The target was an FHA domain-containing protein from Actinomycetes, possibly just one domain of it.

Target sequence: MVEPVSGLDEDVEATRVTLAPAPVLHLAFNTQRTVTAPSRVIIGRDPRDLGGRHPVAVVSPGRQLSRTHAAIEVNDAGQILVTALDTPNGVELLTAPPQWLTPDTPTVIPDGTKLLLGDVECVVTLT

Starting minibinder sequence: GILRIFLRELRIYRREPRTREEALEFSRRFRRELEEYYRREGDYEVYREIRSRYNRYFFRRYDF

This is the structural model for those sequences.
Amino acid sequence: MVEPVSGLDEDVEATRVTLAPAPVLHLAFNTQRTVTAPSRVIIGRDPRDLGGRHPVAVVSPGRQLSRTHAAIEVNDAGQILVTALDTPNGVELLTAPPQWLTPDTPTVIPDGTKLLLGDVECVVTLT
Amino acid sequence: GILRIFLRELRIYRREPRTREEALEFSRRFRRELEEYYRREGDYEVYREIRSRYNRYFFRRYDF
Repeated sequence: MVEPVSGLDEDVEATRVTLAPAPVLHLAFNTQRTVTAPSRVIIGRDPRDLGGRHPVAVVSPGRQLSRTHAAIEVNDAGQILVTALDTPNGVELLTAPPQWLTPDTPTVIPDGTKLLLGDVECVVTLT
Repeated sequence: GILRIFLRELRIYRREPRTREEALEFSRRFRRELEEYYRREGDYEVYREIRSRYNRYFFRRYDF
């Protein structure tokens, strides 16, 4: 083990301080409290455990959100990716104009984008 | 109502989907046609109403 020389401790500490914390997703659904989650989630009424994804169970009063509906993750570049699963009601970006996501194709969305997931709206933010 | 009129205009509502796969194909066609309608007509309130009625109607028949 190589110990740093006393006069170089500041360089080592500066290097340690520059490590970025893990990203955190904030999912603000209009049907429940905001969910704070790790950077890989699977969203639905009763989401299937796909391994490595944190399940986010969502209240869907009209049951228009599928049991397993959409995945959200953050890539190494810090971008938010939404993958709409192939479901009857799909995933729509509530932008001007609105845009339906292509199923099974990850799509980069801006921080703060509002999604429509059947009868549920979700604002996605990243910290 | 307005959903049935819209579906008749699509000429794809001849037979209700009988399988999960048919339902998903119908849904993709519906979304394409609804986007085209909005691009052509520009009426967001009608677009939203048709979308809302479709989401409620179709999902209840094919529990996903």

All structures and outcomes below are computed predictions, and none was tested by experiment.

Round 1 tried L24R, in the binder's second helix, and the variant was predicted to bind worse than the starting design. Leu24 had rested against Asp86, Thr87 and Pro88 in a target loop. With arginine there, the binder could not be placed reliably, so its new contacts were unknown. A long, charged side chain was probably a poor substitute for leucine's compact nonpolar surface, even with an aspartate nearby. The starting sequence remained the working design.

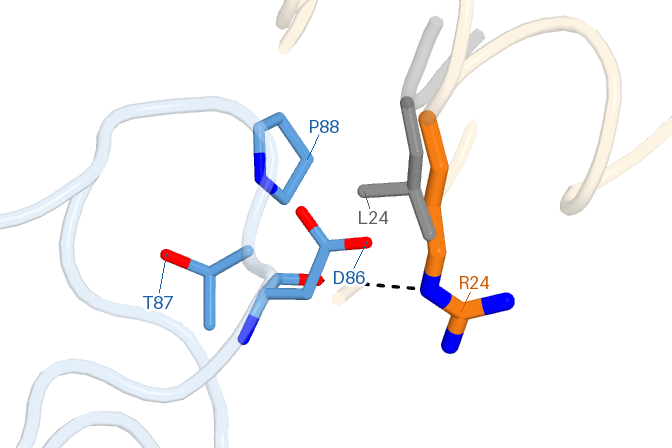
L24R is shown with the old side chain in gray, the new one in orange, and target residues Asp86, Thr87 and Pro88 in blue. Each close-up shows one of several predicted models, with close polar atoms joined by dashes; some don't hold up in repeat predictions, and the text doesn't count them.

Round 2 compared S27E with the working design, and its predicted binding was far worse. Ser27, on helix 2, had touched the target's Pro88 and made a hydrogen bond to its backbone. No dependable complex emerged for the mutant. Glutamate is larger than serine and normally cannot donate a hydrogen bond through its side chain, so it plausibly suited neither the space nor the partner. The mutation was dropped.

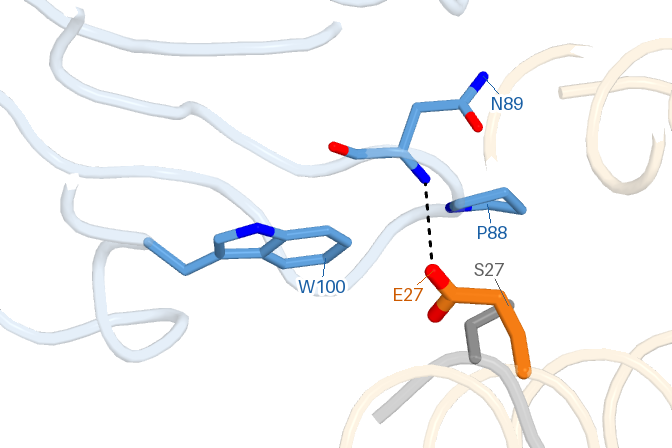
S27E is shown with target residues Pro88, Asn89 and Trp100.

Round 3 introduced R51F in helix 3, and computed affinity decreased. Arg51 had formed a salt bridge with the target's Glu92 while lying against Trp100 and the strand residue Leu116. Arginine can do both jobs because its charged tip sits on a flexible hydrocarbon stem. The mutant's placement was uncertain, but phenylalanine could not have supplied the charge pair, which may explain the loss. Arg51 stayed.

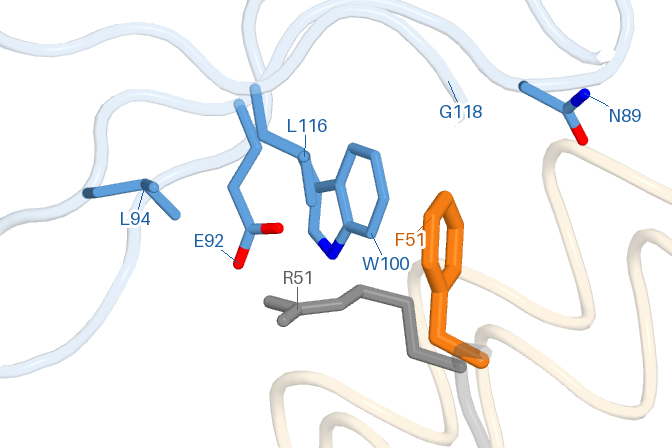
R51F is shown with target residues including Glu92, Trp100 and Leu116.

With E35D in round 4, the binder's modelled hold on the target loosened. Glu35, on helix 2, had leaned on the target's Trp100 and hydrogen-bonded to its backbone. Aspartate keeps the charge but is one methylene shorter, suggesting that reach or packing surface mattered here; it also favors helices less. No trustworthy arrangement of the complex was available to check these ideas, and the mutation was discarded.

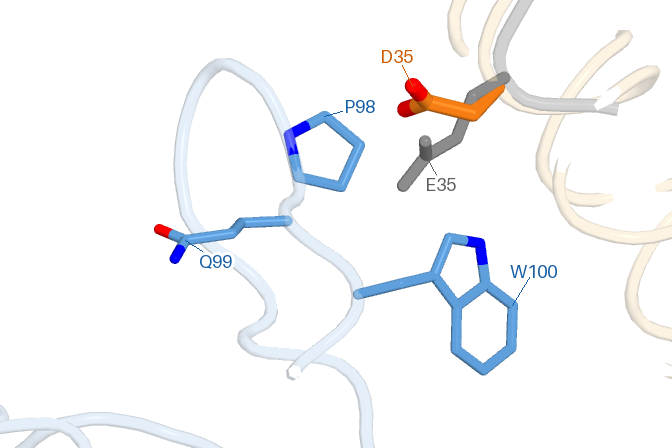
E35D is shown with target residues Pro98, Gln99 and Trp100.

Round 5 tried F59A in helix 3, and this variant was predicted to bind better. Phe59 had contacted the target's Arg45, Arg63, Gln64, Leu65 and Ser66, whereas alanine touched only Gln64. A wide spread of contacts need not be a favorable one. The bulky ring may have crowded these mostly polar loop residues or screened them from water. F59A entered the working design.

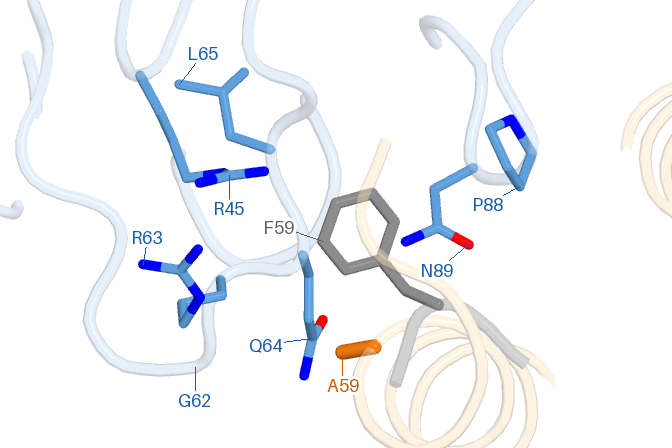
F59A is shown with target residues including Arg45, Arg63, Gln64 and Leu65.

Round 6 set Y47P against the updated working design, and its computed binding was worse. Tyr47, on helix 3, had hydrogen-bonded to the target's Glu92 and Trp100 and packed against Glu92 and Pro98. Proline made no lasting contact. Elsewhere, binder Leu24 lost touch with target Asp86, and binder Tyr38 with target Pro98. Proline lacks the backbone amide hydrogen that a helix uses, so a distorted helix may have compounded the loss of the ring. It was not kept.

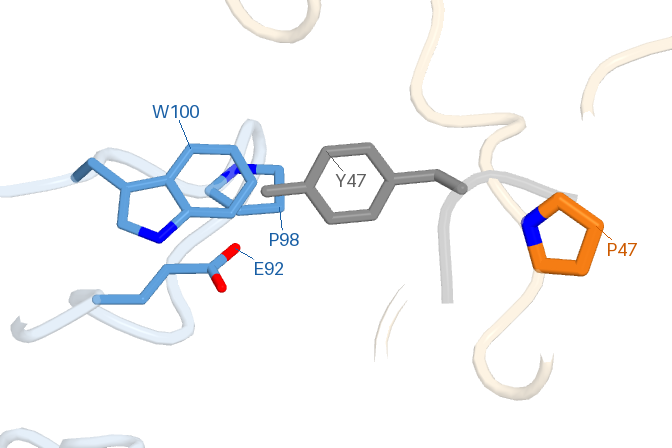
Y47P is shown with target residues Glu92, Pro98 and Trp100.

Round 7 combined L24E+S27H+R28H+R51K, and predicted affinity fell sharply. Binder Leu24 and Ser27 had both met the target's Pro88, while Arg28 and Arg51 had formed salt bridges to target Asp86 and Glu92, respectively. The variant had no reliable binding geometry. Placing a negative charge near Asp86 while removing that residue's positive partner could have been costly, as could enlarging position 27, but no single mutation could be blamed. All were discarded.

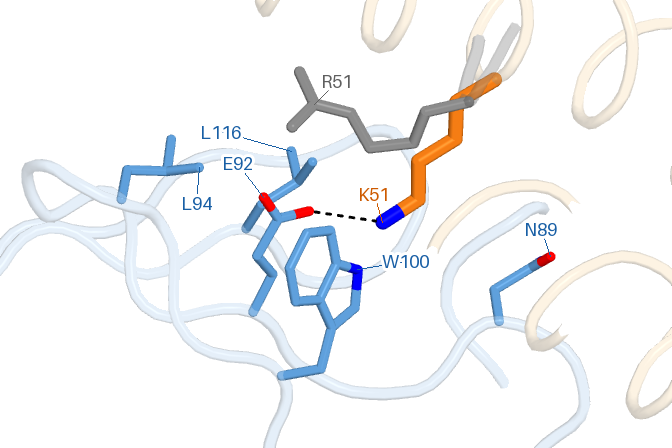
R51K is shown with target residues including Glu92, Trp100 and Leu116.

With A23L in round 8, the binder's predicted hold tightened greatly. Ala23, on helix 2, had made no persistent target contact, but leucine reached Pro88. The binder's terminal Phe64 also gained packing against target Gln64 and Ser66 and a backbone hydrogen bond to Ser66, although binder Phe58 lost its contact with Pro88. A proline ring offers a nonpolar surface, and leucine probably covered a part that alanine was too short to reach. A23L was carried forward with F59A.

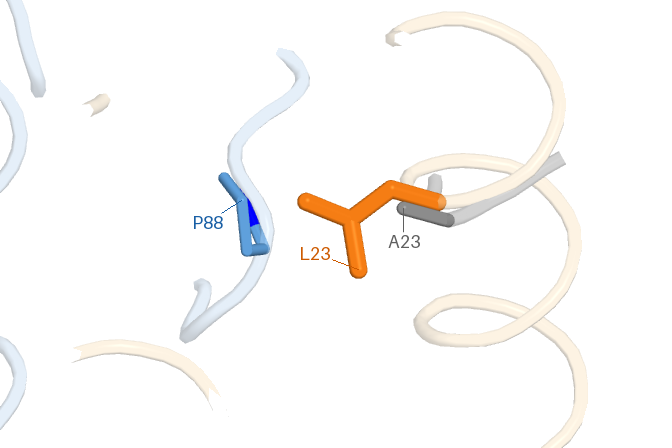
A23L is shown with target residue Pro88.

Round 9 tried Y54M in helix 3, and the prediction was better binding. Tyr54 had only grazed the target's Pro88 and Asn89, and methionine had no stable target contact, so direct interactions did not explain the gain. Binder Phe58 returned to Pro88, while Asp63 lost its salt bridge to target Arg45 and Phe64 its hydrogen bond to target Ser66. The more flexible methionine may have let neighboring side chains settle more favorably. Y54M joined the working design.

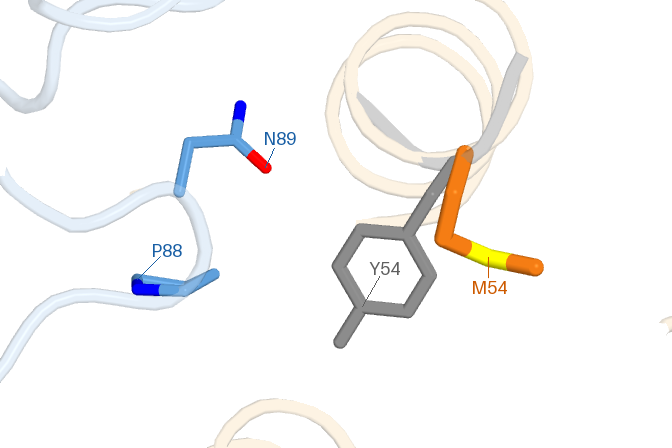
Y54M is shown with target residues Pro88 and Asn89.

Round 10 weighed L24Y+R31Y+Y47N+R56D against that design, and modelled binding was far worse. Tyr24 kept leucine's contacts and added a hydrogen bond to the target's Asp86 backbone. Tyr31 still met target Trp100 but lacked arginine's hydrogen bonds to the Thr87 and Pro88 backbone. Asn47 lost tyrosine's contacts with target Glu92, Pro98 and Trp100, and position 56 still only brushed target Gln64. Binder Tyr44 gained a hydrogen bond to Glu92, while Arg51 left target Leu116. The losses at 31 and 47 were plausible causes, though neither was isolated, and the set was dropped.

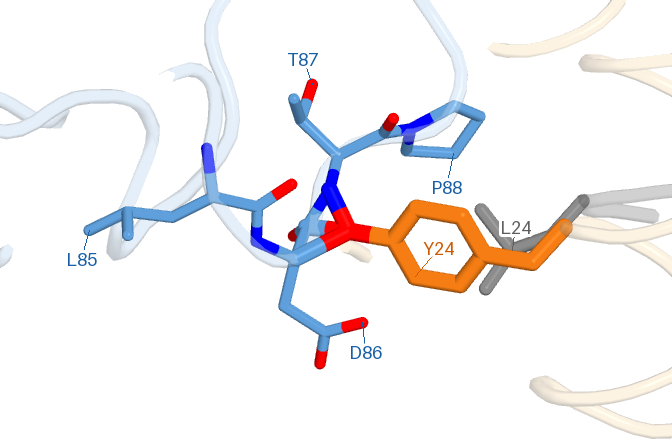
L24Y is shown with target residues Leu85, Asp86, Thr87 and Pro88.

Round 11 introduced F26K in helix 2, and expected affinity decreased. Neither side chain had a regular contact with the target, yet the interface shifted. Binder Arg20 lost a hydrogen bond to the target's Asp86 backbone, and binder Tyr44 and Phe64 parted from target Pro98 and Gln64, respectively. Binder Asp63 gained interactions with target Arg45 and Arg67. Phenylalanine may have supported the binder's own helix packing in a way that charged lysine could not. Phe26 was retained.

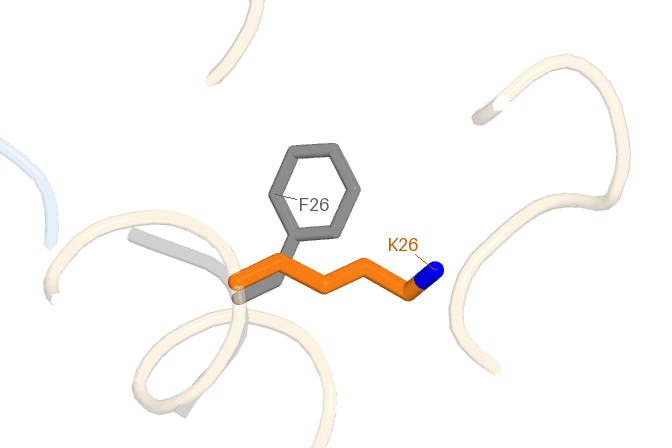
F26K is shown with no target residue near enough to be drawn.

With L24Y+E35Y+R56E+F64L in round 12, the computed hold loosened. Tyr24 and Leu64 preserved their predecessors' contacts, and Glu56 remained at the fringe of target Gln64. Tyr35 stayed against target Trp100, added packing with Pro98 and hydrogen-bonded to that proline's backbone. Binder Phe58 reached target Asn89, while Arg20 lost its bond to target Asp86. These largely preserved contacts gave no clear explanation for the decline, and the working design stayed as it was.

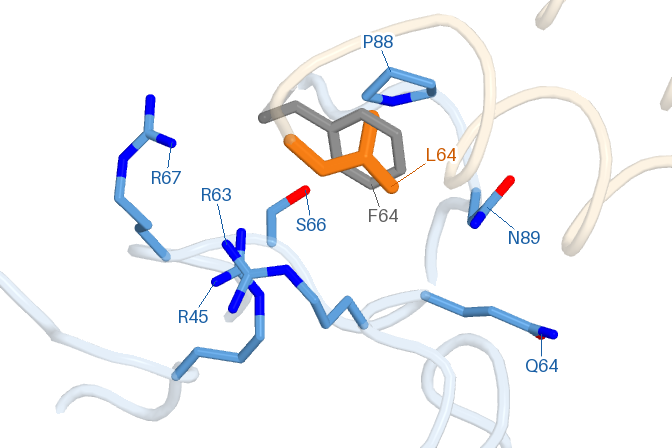
F64L is shown with target residues including Gln64, Ser66, Arg67 and Pro88.

Round 13 tried A59G, and the variant was predicted to bind about as well as the working design. Alanine's packing against target Gln64 gave way to glancing contacts with Gly62, Arg63 and Gln64. Binder Phe58 picked up target Asn89, and Asp63 regained its salt bridge to target Arg45. Together with round 5, this suggested that being small mattered more at position 59 than any contact made by the methyl group. Alanine was kept.

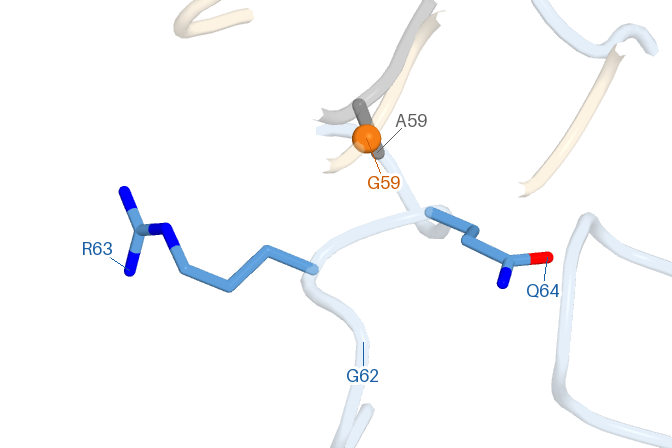
A59G is shown with target residues Gly62, Arg63 and Gln64.

Round 14 compared L24R+R40D+Y44R+A59Y with the working design, and predicted binding was far worse. Binder Leu24 had covered the target's Asp86 to Pro88 stretch, Tyr44 had met Pro98, and Ala59 had met Gln64; Arg40, on helix 2, had no consistent target partner. The mutant could not be positioned with confidence. L24R had already been unfavorable alone, and A59Y restored a large ring where small residues had done well, but their shares of this loss were unknown. None was adopted.

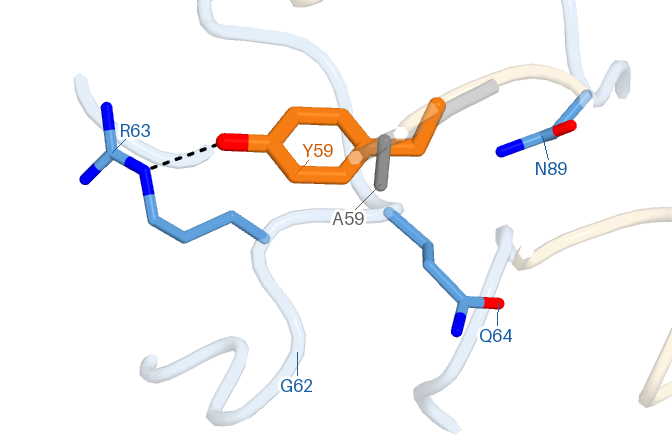
A59Y is shown with target residues Gly62, Arg63, Gln64 and Asn89.

Round 15 introduced F64A in the binder's terminal loop, and modelled affinity decreased. Phe64 had nestled against the target's Gln64, Ser66 and Pro88 and shared a backbone-to-backbone hydrogen bond with Arg67. Alanine kept that bond but lost the packing, suggesting that the side chain's bulk was useful. Elsewhere, binder Glu35 gained a hydrogen bond to the target's Trp100 backbone, and Arg20 lost its bond to target Asp86. Phe64 stayed.

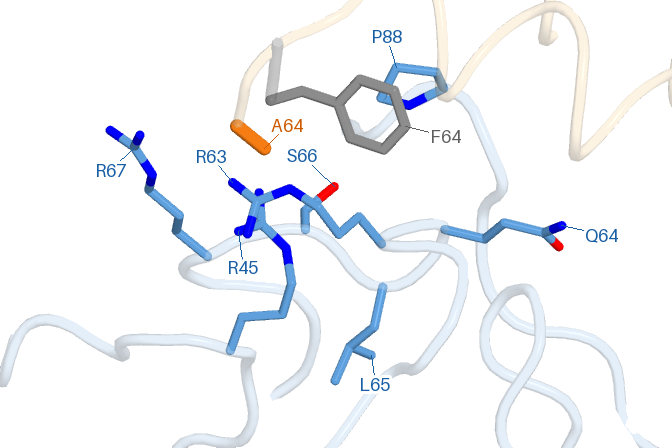
F64A is shown with target residues including Gln64, Ser66, Arg67 and Pro88.

With F64R in round 16, the predicted hold loosened. Arginine kept none of phenylalanine's contacts, not even the backbone bond to target Arg67, and binder Arg20 again let go of target Asp86. New links from binder Glu35 to target Trp100 and from Asp63 to target Arg45 apparently did not compensate. A positive side chain was probably unwelcome near the target's Arg45, Arg63 and Arg67. The mutation was rejected.

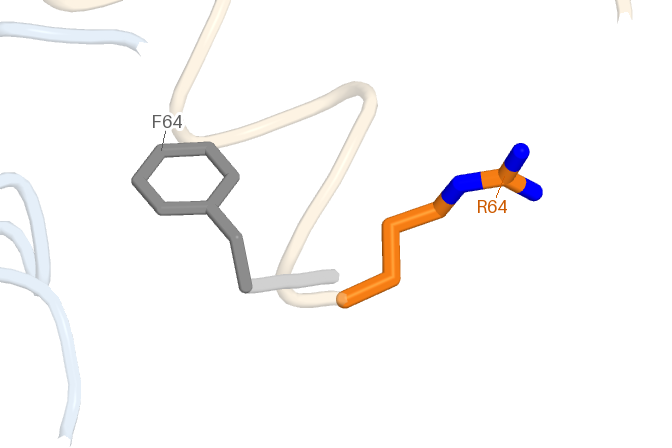
F64R is shown with the old binder laid onto the new pose and no target residue close enough to be drawn.

Round 17 tried I5E+E35L+Y44L+Y47F, and the variant was predicted to bind better. Position 5, in helix 1, had no sustained target contact before or after. Leu35 kept the contact with target Trp100 and added Pro98, and Leu44 met Pro98 as tyrosine had. Phe47 gave up tyrosine's hydrogen bonds and its contact with target Glu92, lying against Pro98 and Trp100. Nonpolar side chains thus gathered around the target's proline and indole rings, which probably suited them, although no one mutation could be credited. All four were kept.

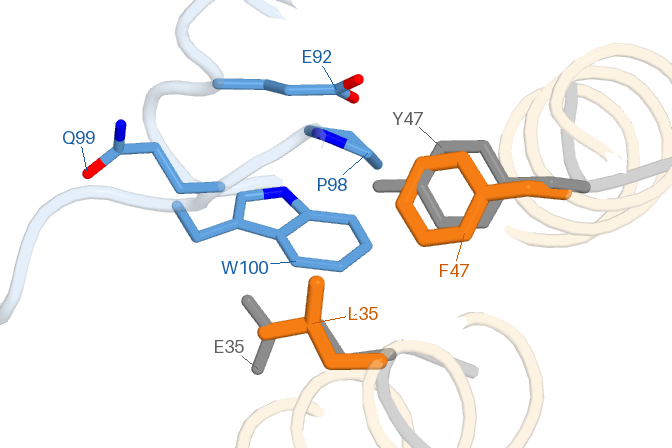
Y47F and E35L are shown with target residues Glu92, Pro98, Gln99 and Trp100.

The best design overall carried I5E+A23L+E35L+Y44L+Y47F+Y54M+F59A. It was predicted to bind far better than the start, and its interface was modelled with confidence.

Final sequence: GILREFLRELRIYRREPRTREELLEFSRRFRRELLEYYRREGDLEVFREIRSRMNRYFARRYDF

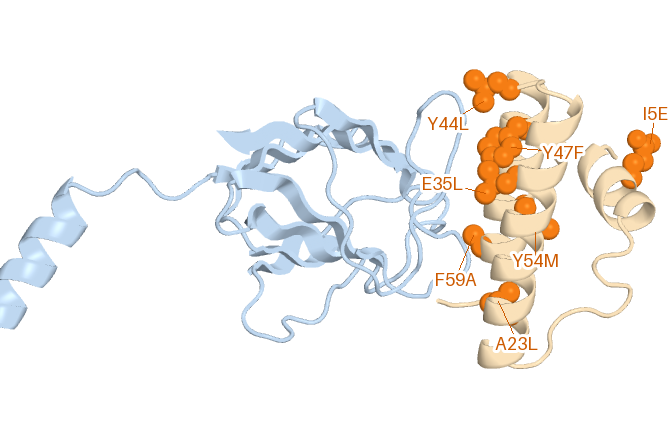
The final complex is shown with the target in pale blue, the binder in pale orange, and side chains that differ from the start as orange spheres.

For this target, the predictions favored nonpolar cover over two loop patches. Binder Leu23, Leu24, Phe58 and Phe64 surrounded the target's Pro88, while Leu35, Tyr38, Leu44 and Phe47 covered the region of Pro98 and Trp100. Polar contacts accompanied this packing: the binder's small Ser27 and long Arg31 bonded to the Pro88 backbone, and Asn55 engaged target Asn89. Opposite charges paired binder Arg28 with target Asp86, Arg51 with target Glu92, and Asp63 with target Arg63 and Arg67.

The predictions also favored a small residue at binder position 59 and, away from direct contact, phenylalanine at 26 and methionine at 54. They argued against arginine at 24 or 64, lysine at 26, glutamate at 27, short aspartate at 35 and proline at 47, and against trading the charge at 51 for a ring or stripping the bulky nonpolar side chain from 64.